The starting design is a nanobody set against a mostly helical patch on the Toprim domain of the recombination protein RecR from Dehalococcoides mccartyi. All structures here are computed, and every effect on binding is a prediction rather than a measurement.

Target sequence: NKICVVEQPQDILALEHVGVYRGYYHVLHGAISPTEGITSQNIRINELMVRLDNGQVEEIILATNPTTEGEATAMYLSRLITPLGIKVTRLARGLP

Starting nanobody: QVQLVESGGGVVQPGRSLRLSCAASGFIEGVLLLGWYRQAPGKQRELVASIRGRTGITNYADSVKGRFTISRDNSKNTMYLQMNSLKPEDTAVYYCARYAFDFGLDGSGSIYWGQGTQVTVSS

In silico complex, binder last:
Amino acid sequence: NKICVVEQPQDILALEHVGVYRGYYHVLHGAISPTEGITSQNIRINELMVRLDNGQVEEIILATNPTTEGEATAMYLSRLITPLGIKVTRLARGLP
Amino acid sequence: QVQLVESGGGVVQPGRSLRLSCAASGFIEGVLLLGWYRQAPGKQRELVASIRGRTGITNYADSVKGRFTISRDNSKNTMYLQMNSLKPEDTAVYYCARYAFDFGLDGSGSIYWGQGTQVTVSS
Repeated sequence: NKICVVEQPQDILALEHVGVYRGYYHVLHGAISPTEGITSQNIRINELMVRLDNGQVEEIILATNPTTEGEATAMYLSRLITPLGIKVTRLARGLP
Repeated sequence: QVQLVESGGGVVQPGRSLRLSCAASGFIEGVLLLGWYRQAPGKQRELVASIRGRTGITNYADSVKGRFTISRDNSKNTMYLQMNSLKPEDTAVYYCARYAFDFGLDGSGSIYWGQGTQVTVSS
């Protein structure tokens, strides 16, 4: 009943290696980037919002990269998800 | 413009029941959550009960589980909160809300709030 949100599939392996999270993942396949023209509709945000509609998810862990784009994506998602009554946590991604 | 209107609040003795209603005056597309929130004096607004817009799955705050029941009547565009075995701790302004997400063009969310209805539980 937790979902960890990452930008790319390989991020899952990095998080599994560190062992800080065990559970389900959602892969966005990108990050919001105004300068690159990447918007919320260009990544898997809609799919995440549908997935959250089942009422079983208690916490979303935002594990996007510690970049301008990753932080912007995390802020956007937090704003969309918090009204659903789901706990939103930001995970630091300073992994080697 | 969509308006949400709560009704059914009042003053009751502990152990009694109340039924709140929330009627919507218009159509809201993309509703992901219908909810009842409450705010006691000096406290933050908290979610009491919710219905997922597409699945109908309900959820309740621990403090009201087994005592409160959320329901809806889509034909009347109305949501209800049945509040049984009321306690002084349930005293608050109760707000209905609908959260909608635009799956279409801009992918944004909007929250529609009612004006609130007072529930007071006192001996």

Residues are numbered sequentially along each chain, not by an antibody scheme. In the binder's CDR3, Phe101 and Phe103 cover target Asn46, Met49, Val50 and Leu80, while Tyr99 lies against target Pro83 and Leu84. CDR1 adds two leucines against target Leu84, and Arg54 of CDR2 forms a salt bridge with target Asp53. Each variant is made from the best design so far, called the parent.

## Variant 1: position 101

The replacement is phenylalanine 101 to tyrosine, at a ring resting on target Asn46, Met49 and Leu80. The variant ranks lower than the parent. It has no reliable modelled placement, so the effect of the added hydroxyl cannot be traced.

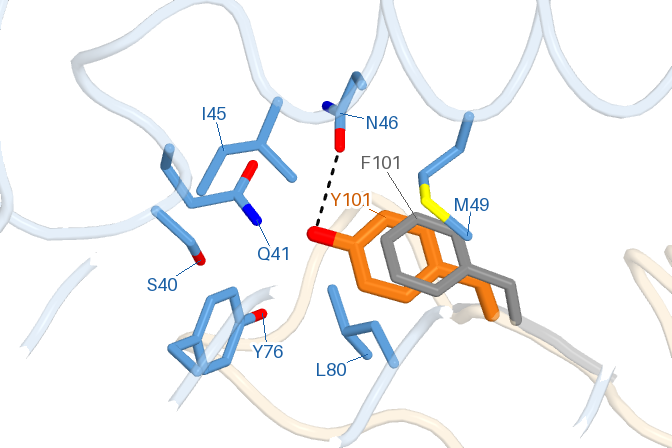
Phenylalanine 101 (gray) to tyrosine (orange), with target residues including Asn46, Met49 and Leu80 in blue. These views use one predicted model apiece and draw its polar contacts as dashes; some don't hold up in repeat predictions, and the text doesn't count them.

## Variant 2: positions 108 and 111

Two CDR3 replacements come together: serine 108 to arginine and isoleucine 111 to phenylalanine. The serine grazes target Tyr76 and Leu80, and the isoleucine meets target Pro83. The pair is predicted to weaken binding. Where the larger side chains settle is uncertain, and neither can be singled out.

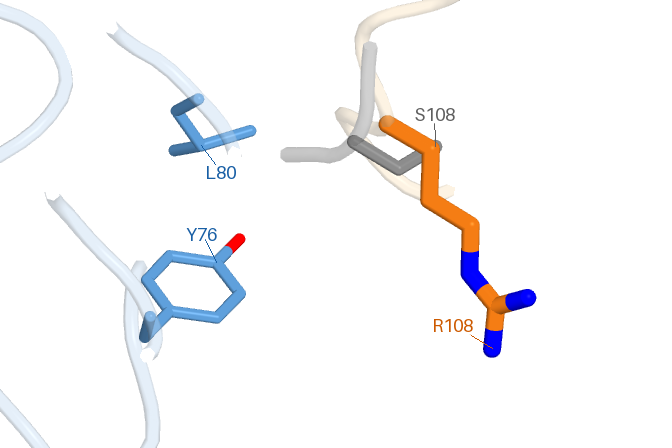
Serine 108 to arginine near target Tyr76 and Leu80, overlaid on the parent's pose.

## Variant 3: position 111

Changing isoleucine 111 to tyrosine alters the side chain beside target Pro83. This comes out behind in the prediction, with no dependable structure to show why.

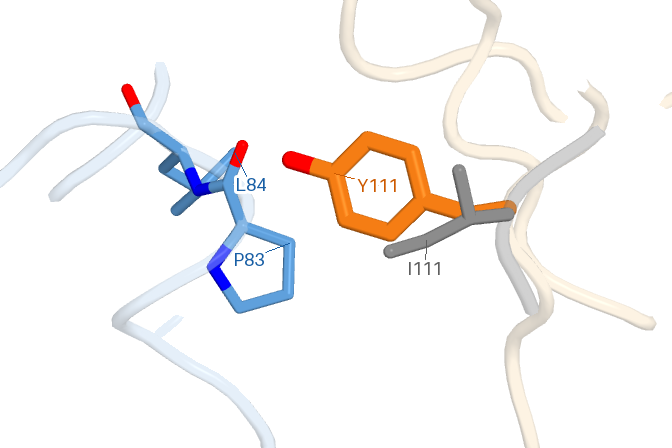
Isoleucine 111 to tyrosine near target Pro83 and Leu84, overlaid on the parent's pose.

## Variant 4: position 59

In CDR2, asparagine 59 to glutamate adds a charge where the binder only brushes target Gly55. The variant ranks lower, and its placement is unresolved. An acid may be unwelcome on a loop that faces target Asp53, though no contact demonstrates this.

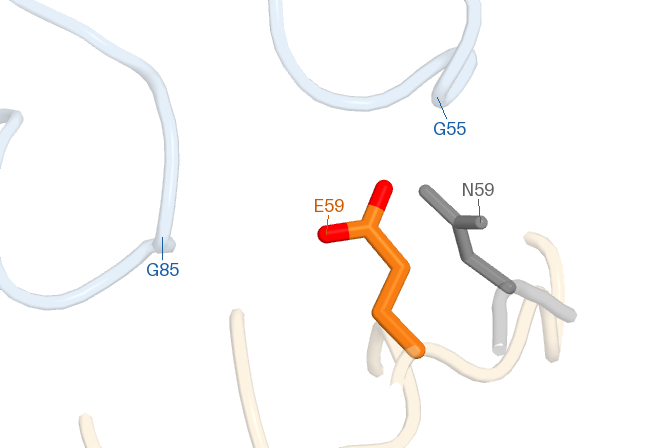
Asparagine 59 to glutamate, with target Gly55 and Gly85.

## Variant 5: positions 101 and 105

Here phenylalanine 101 to tyrosine accompanies leucine 105 to glycine. The ring lies on target Asn46, Met49 and Leu80, while the leucine's backbone hydrogen-bonds to target Gln41. Predicted binding weakens, and the complex is too uncertain to interpret. The more flexible glycine does not rescue the tyrosine in this parent.

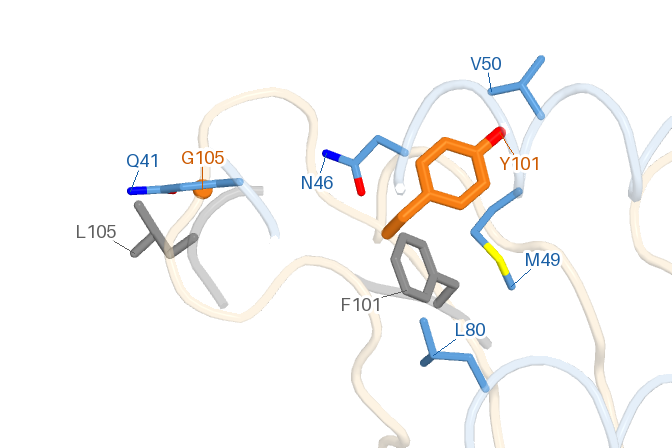
Phenylalanine 101 to tyrosine and leucine 105 to glycine, near target Gln41, Asn46 and Met49.

## Variant 6: positions 99 and 103

The replacements are tyrosine 99 to glycine and phenylalanine 103 to arginine. The tyrosine hydrogen-bonds to the backbone of target Leu80 and touches Pro83 and Leu84; the phenylalanine covers target Asn46, Met49 and Val50. The prediction puts this variant behind. No clear pose emerges, but removing two rings from a largely nonpolar surface is a plausible cost.

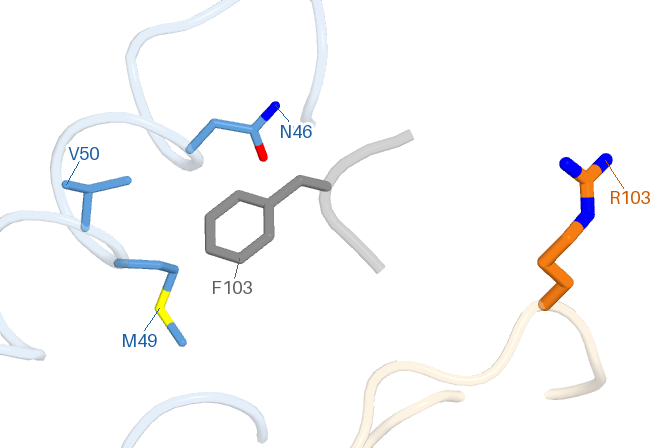
Phenylalanine 103 to arginine near target Asn46, Met49 and Val50, overlaid on the parent's pose.

## Variant 7: positions 28 and 55

This variant combines isoleucine 28 to threonine, at a CDR1 site without lasting target contact, and threonine 55 to serine, which hydrogen-bonds to the backbone of target Asp53 in the parent. It ranks lower and cannot be placed reliably. Serine keeps a hydroxyl, so the cause is not obvious.

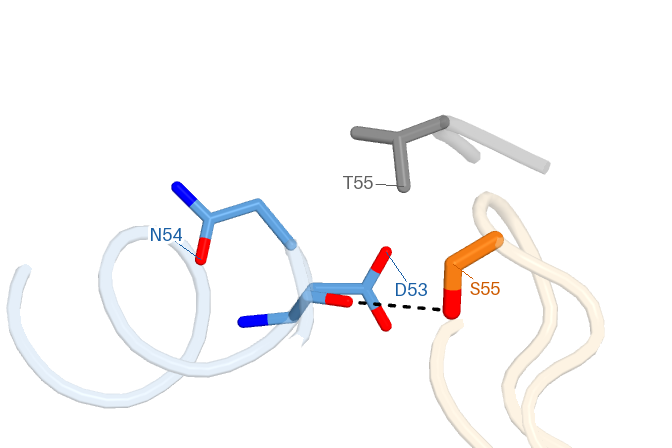
Threonine 55 to serine beside target Asp53 and Asn54.

## Variant 8: positions 52 and 103

Arginine 52 to glutamine is paired with phenylalanine 103 to arginine. The original arginine hydrogen-bonds to the backbone of target Leu52 and touches Gly55, and the ring sits over target Met49 and Val50. Together they are predicted to weaken binding. The geometry is uncertain, though a charge facing nonpolar side chains is a possible liability shared with variant 6.

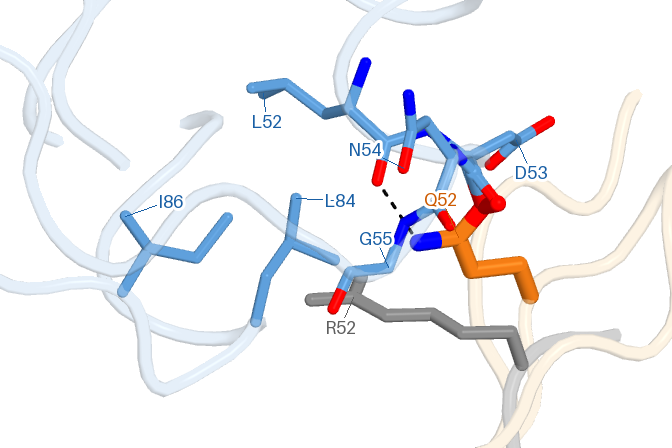
Arginine 52 to glutamine, near target Leu52, Asp53 and Gly55.

## Variant 9: positions 53 and 106

Glycine 53 to arginine in CDR2 comes with aspartate 106 to serine in CDR3. Both old residues make only glancing contact, the glycine with target Asp53 and the aspartate with target Ser40, Gln41 and Tyr76. The variant ranks higher and becomes the parent.

The new side chains also touch lightly, but contacts shift elsewhere. Binder Arg54 gains a hydrogen bond and packing with target Asn54, and binder Ile57 reaches target Gln56. Binder Thr55 loses its hydrogen bond, and binder Ile111 leaves target Pro83. A more positive binder may suit the area around target Asp53, although the two replacements are not separated here.

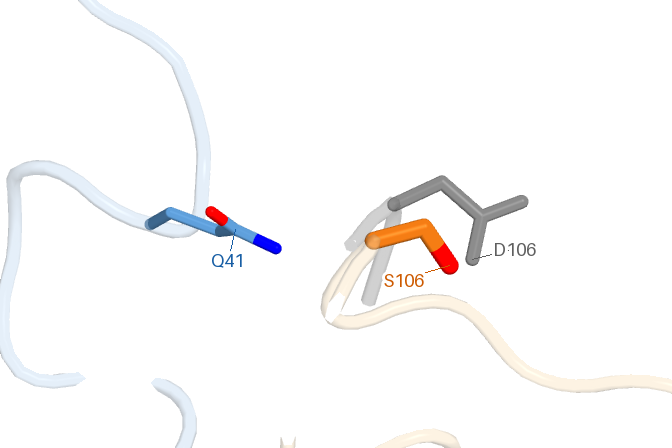
Aspartate 106 to serine beside target Gln41.

## Variant 10: positions 101 and 107

The new parent receives phenylalanine 101 to methionine and glycine 107 to valine. The ring contacts target Asn46, Met49 and Leu80, and the glycine's backbone hydrogen-bonds to target Tyr76. The result falls far behind in the prediction.

Methionine keeps target Met49 and Leu80 but loses Asn46. Valine retains the backbone bond, adds one to target Ser40, and presses against target Ile45, Asn46 and Leu80. Elsewhere, binder Arg54 loses its packing and binder Leu105 its bond to target Gln41. The valine's new contacts may come at the price of a shifted interface, or fail to make up for the missing ring.

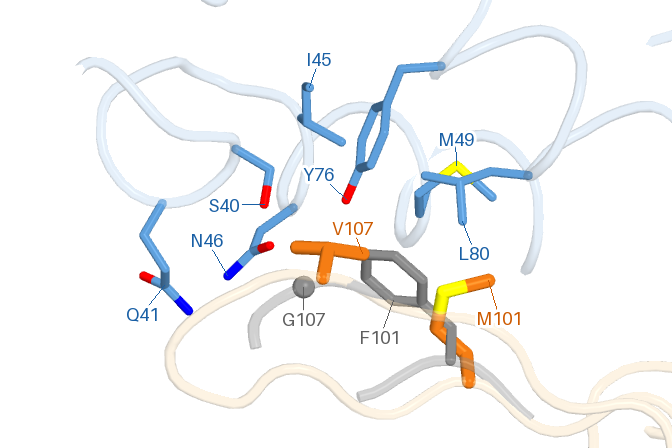
Glycine 107 to valine and phenylalanine 101 to methionine, among target Ile45, Asn46, Met49 and Leu80.

## Variant 11: positions 59 and 109

Asparagine 59 to tyrosine and glycine 109 to serine alter residues that skim target Gly85 and Leu80, respectively. This pair ranks lower. The tyrosine finds no steady partner, the serine still skims target Leu80, and the backbone of binder Ser106 gains a hydrogen bond to target Gln41. These contacts do not explain the decline.

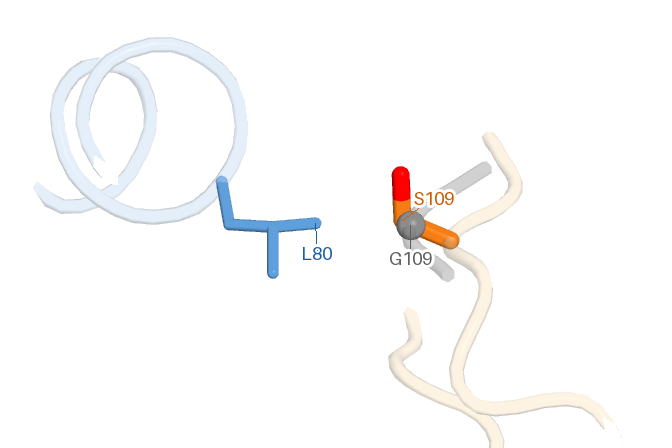
Glycine 109 to serine beside target Leu80.

## Variant 12: positions 99 and 103

Tyrosine 99 to valine changes the ring on target Pro83 and Leu84, and phenylalanine 103 to lysine changes the one on target Met49 and Val50. Binding is predicted to weaken sharply, with no trustworthy pose. Valine cannot reproduce the tyrosine's reach or hydroxyl, and lysine brings charge to a nonpolar patch; either could contribute.

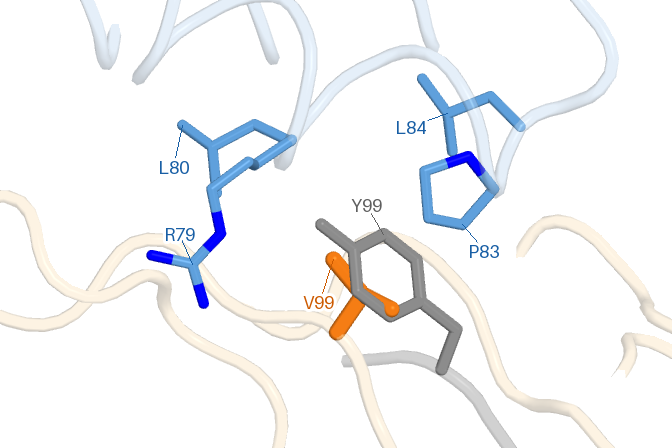
Tyrosine 99 to valine, with target Arg79, Leu80, Pro83 and Leu84.

## Variant 13: positions 57 and 106

Isoleucine 57 to valine shortens a side chain on target Gln56, while serine 106 to aspartate restores the starting residue near target Ser40, Gln41 and Tyr76. The variant comes out behind in the prediction. Valine keeps its contact, and aspartate gains a backbone hydrogen bond to target Ser40. The returning negative charge or the smaller nonpolar surface may outweigh that bond.

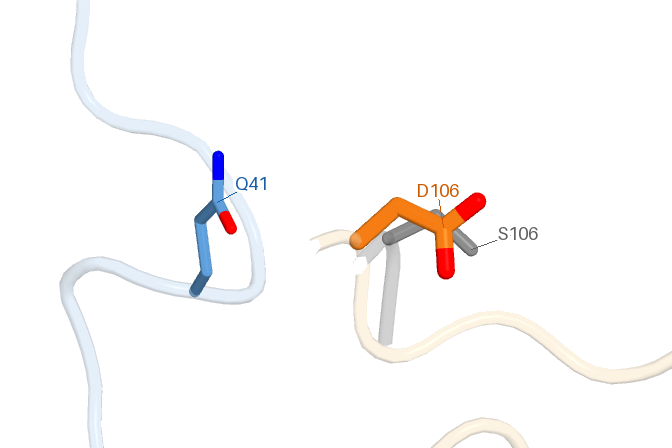
Serine 106 to aspartate beside target Gln41.

## Variant 14: position 101

Phenylalanine 101 to tyrosine is applied to the current parent, where the ring still lies on target Asn46, Met49 and Leu80. It is predicted to strengthen binding and is carried forward. Tyrosine preserves that packing and adds a hydrogen bond to target Asn46, which probably accounts for the gain. The same replacement ranks lower in variant 1, so its value appears to depend on binder Arg53, Ser106 or both.

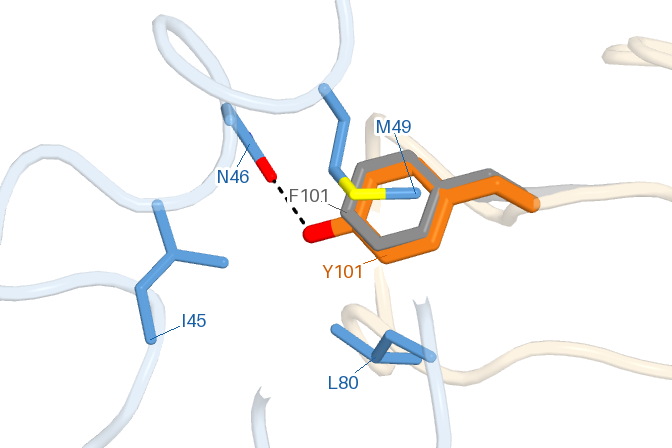
Phenylalanine 101 to tyrosine, with target Ile45, Asn46, Met49 and Leu80.

## Variant 15: positions 101 and 103

Tyrosine 101 to arginine and phenylalanine 103 to aspartate replace residues that hydrogen-bond to target Asn46 and together cover Met49, Val50 and Leu80. The variant ranks far lower and has no dependable placement. Burying charged groups here would probably cost them their water without offering an opposite charge on the target.

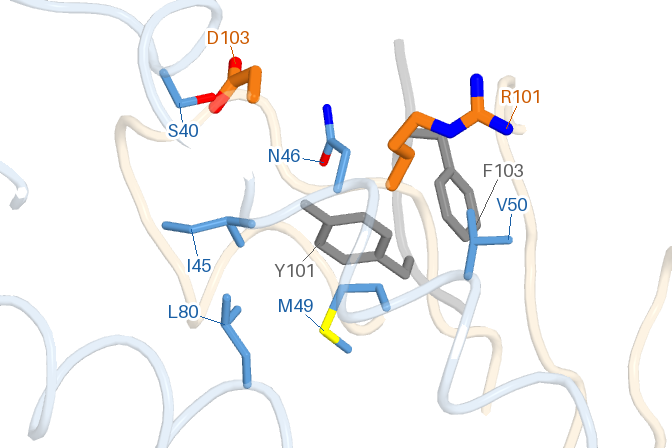
Tyrosine 101 to arginine and phenylalanine 103 to aspartate, near target Asn46, Met49, Val50 and Leu80.

## Variant 16: positions 34 and 105

Leucine 34 to methionine, at a CDR1 site with no steady target contact, joins leucine 105 to glycine, where the backbone bonds to target Gln41. The prediction is essentially level, and the parent stays. Methionine remains out of contact and glycine keeps the bond, suggesting that the side chain at 105 matters little.

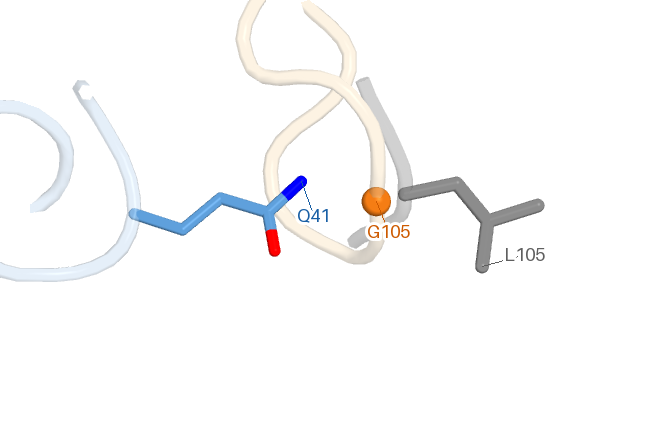
Leucine 105 to glycine beside target Gln41.

## Variant 17: position 101

Tyrosine 101 to leucine exchanges the residue that hydrogen-bonds to target Asn46 and rests on Met49 and Leu80. This single replacement is predicted to weaken binding greatly. Although the new contacts are unresolved, hydrophobicity alone seems insufficient: leucine lacks both the broad flat face and the hydroxyl.

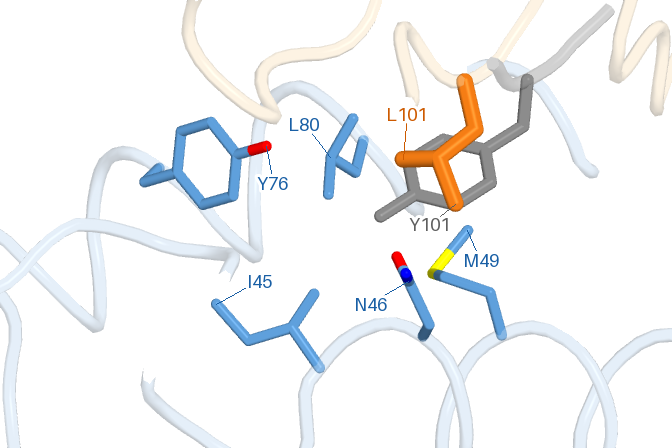
Tyrosine 101 to leucine, near target Asn46, Met49 and Leu80.

## Variant 18: positions 32 and 54

The replacements are leucine 32 to isoleucine and arginine 54 to threonine. The leucine touches target Asp53 and Leu84, while the arginine forms a salt bridge with target Asp53 and a hydrogen bond with Asn54. The pair comes out far behind in the prediction, without a settled pose. Short, neutral threonine cannot supply the salt bridge, and altered branching at 32 may also disturb packing.

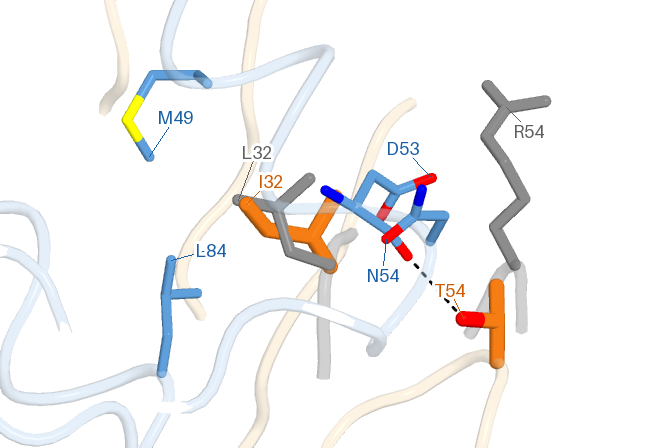
Leucine 32 to isoleucine and arginine 54 to threonine, near target Asp53, Asn54 and Leu84.

## Variant 19: positions 108 and 111

Serine 108 to arginine is combined with isoleucine 111 to tyrosine. The serine lightly touches target Tyr76 and Leu80, and the isoleucine has no lasting contact in this parent. The variant ranks far higher, and both replacements are kept.

Tyrosine settles against target Pro83, while arginine makes the same faint contacts as serine. Aromatic rings often pair well with proline, which may help here. However, the tyrosine alone ranks lower in variant 3, so the gain may need the arginine, the intervening replacements or both.

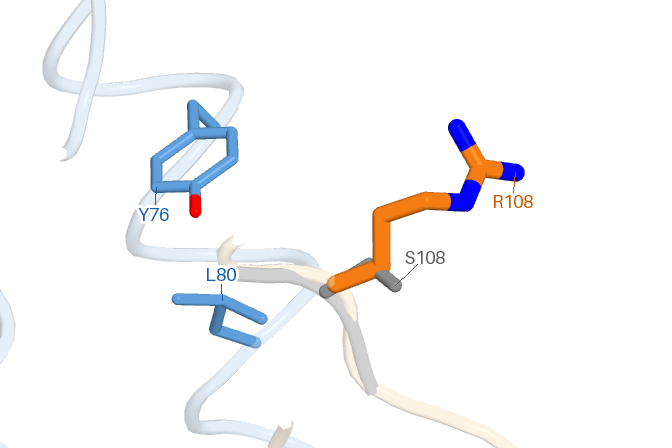
Serine 108 to arginine beside target Tyr76 and Leu80.

## The resulting design and the target's preferences

Variant 19 is the best design overall, ranking far above the start with a confidently modelled interface. It differs from the starting binder by Arg53, Tyr101, Ser106, Arg108 and Tyr111.

Final nanobody: QVQLVESGGGVVQPGRSLRLSCAASGFIEGVLLLGWYRQAPGKQRELVASIRRRTGITNYADSVKGRFTISRDNSKNTMYLQMNSLKPEDTAVYYCARYAYDFGLSGRGSYYWGQGTQVTVSS

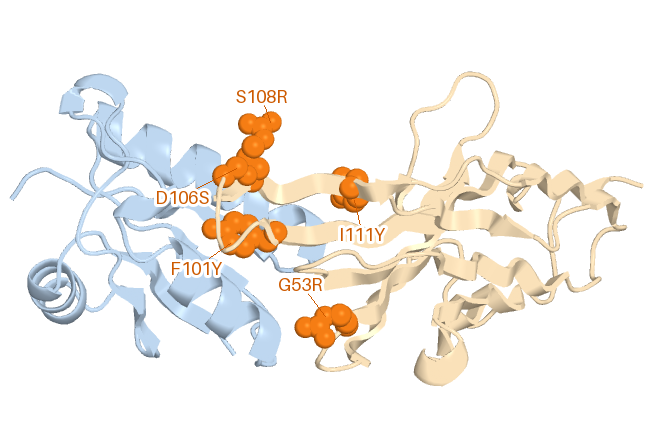
The final complex, with the target pale blue, the binder pale orange and side chains changed from the start as orange spheres.

The predictions favor an aromatic CDR3 over the target's nonpolar patch. Binder Tyr99 covers target Pro83 and Leu84, binder Phe103 covers target Met49 and Val50, and binder Tyr111 adds a ring beside target Pro83. The clearest evidence is at binder position 101, where tyrosine combines packing with a hydrogen bond to target Asn46, once binder Arg53 and Ser106 are present.

Around this core, the favored design has binder Leu32 and Leu33 on target Leu84 and a positively charged CDR2. In the final model, binder Arg53 and Arg54 both form salt bridges with target Asp53, and binder Arg52 bonds to the backbone of target Leu52. Binder Gly107 holds target Tyr76 through its backbone.

The predictions disfavor leucine at binder position 101 and glutamate at 59. On the evidence of paired replacements, they also disfavor charges at 101 or 103, small residues at 99, threonine at 54, aspartate at 106 and valine at 107. These preferences can depend on the parent, so a replacement that ranks lower in one may merit another test in the next.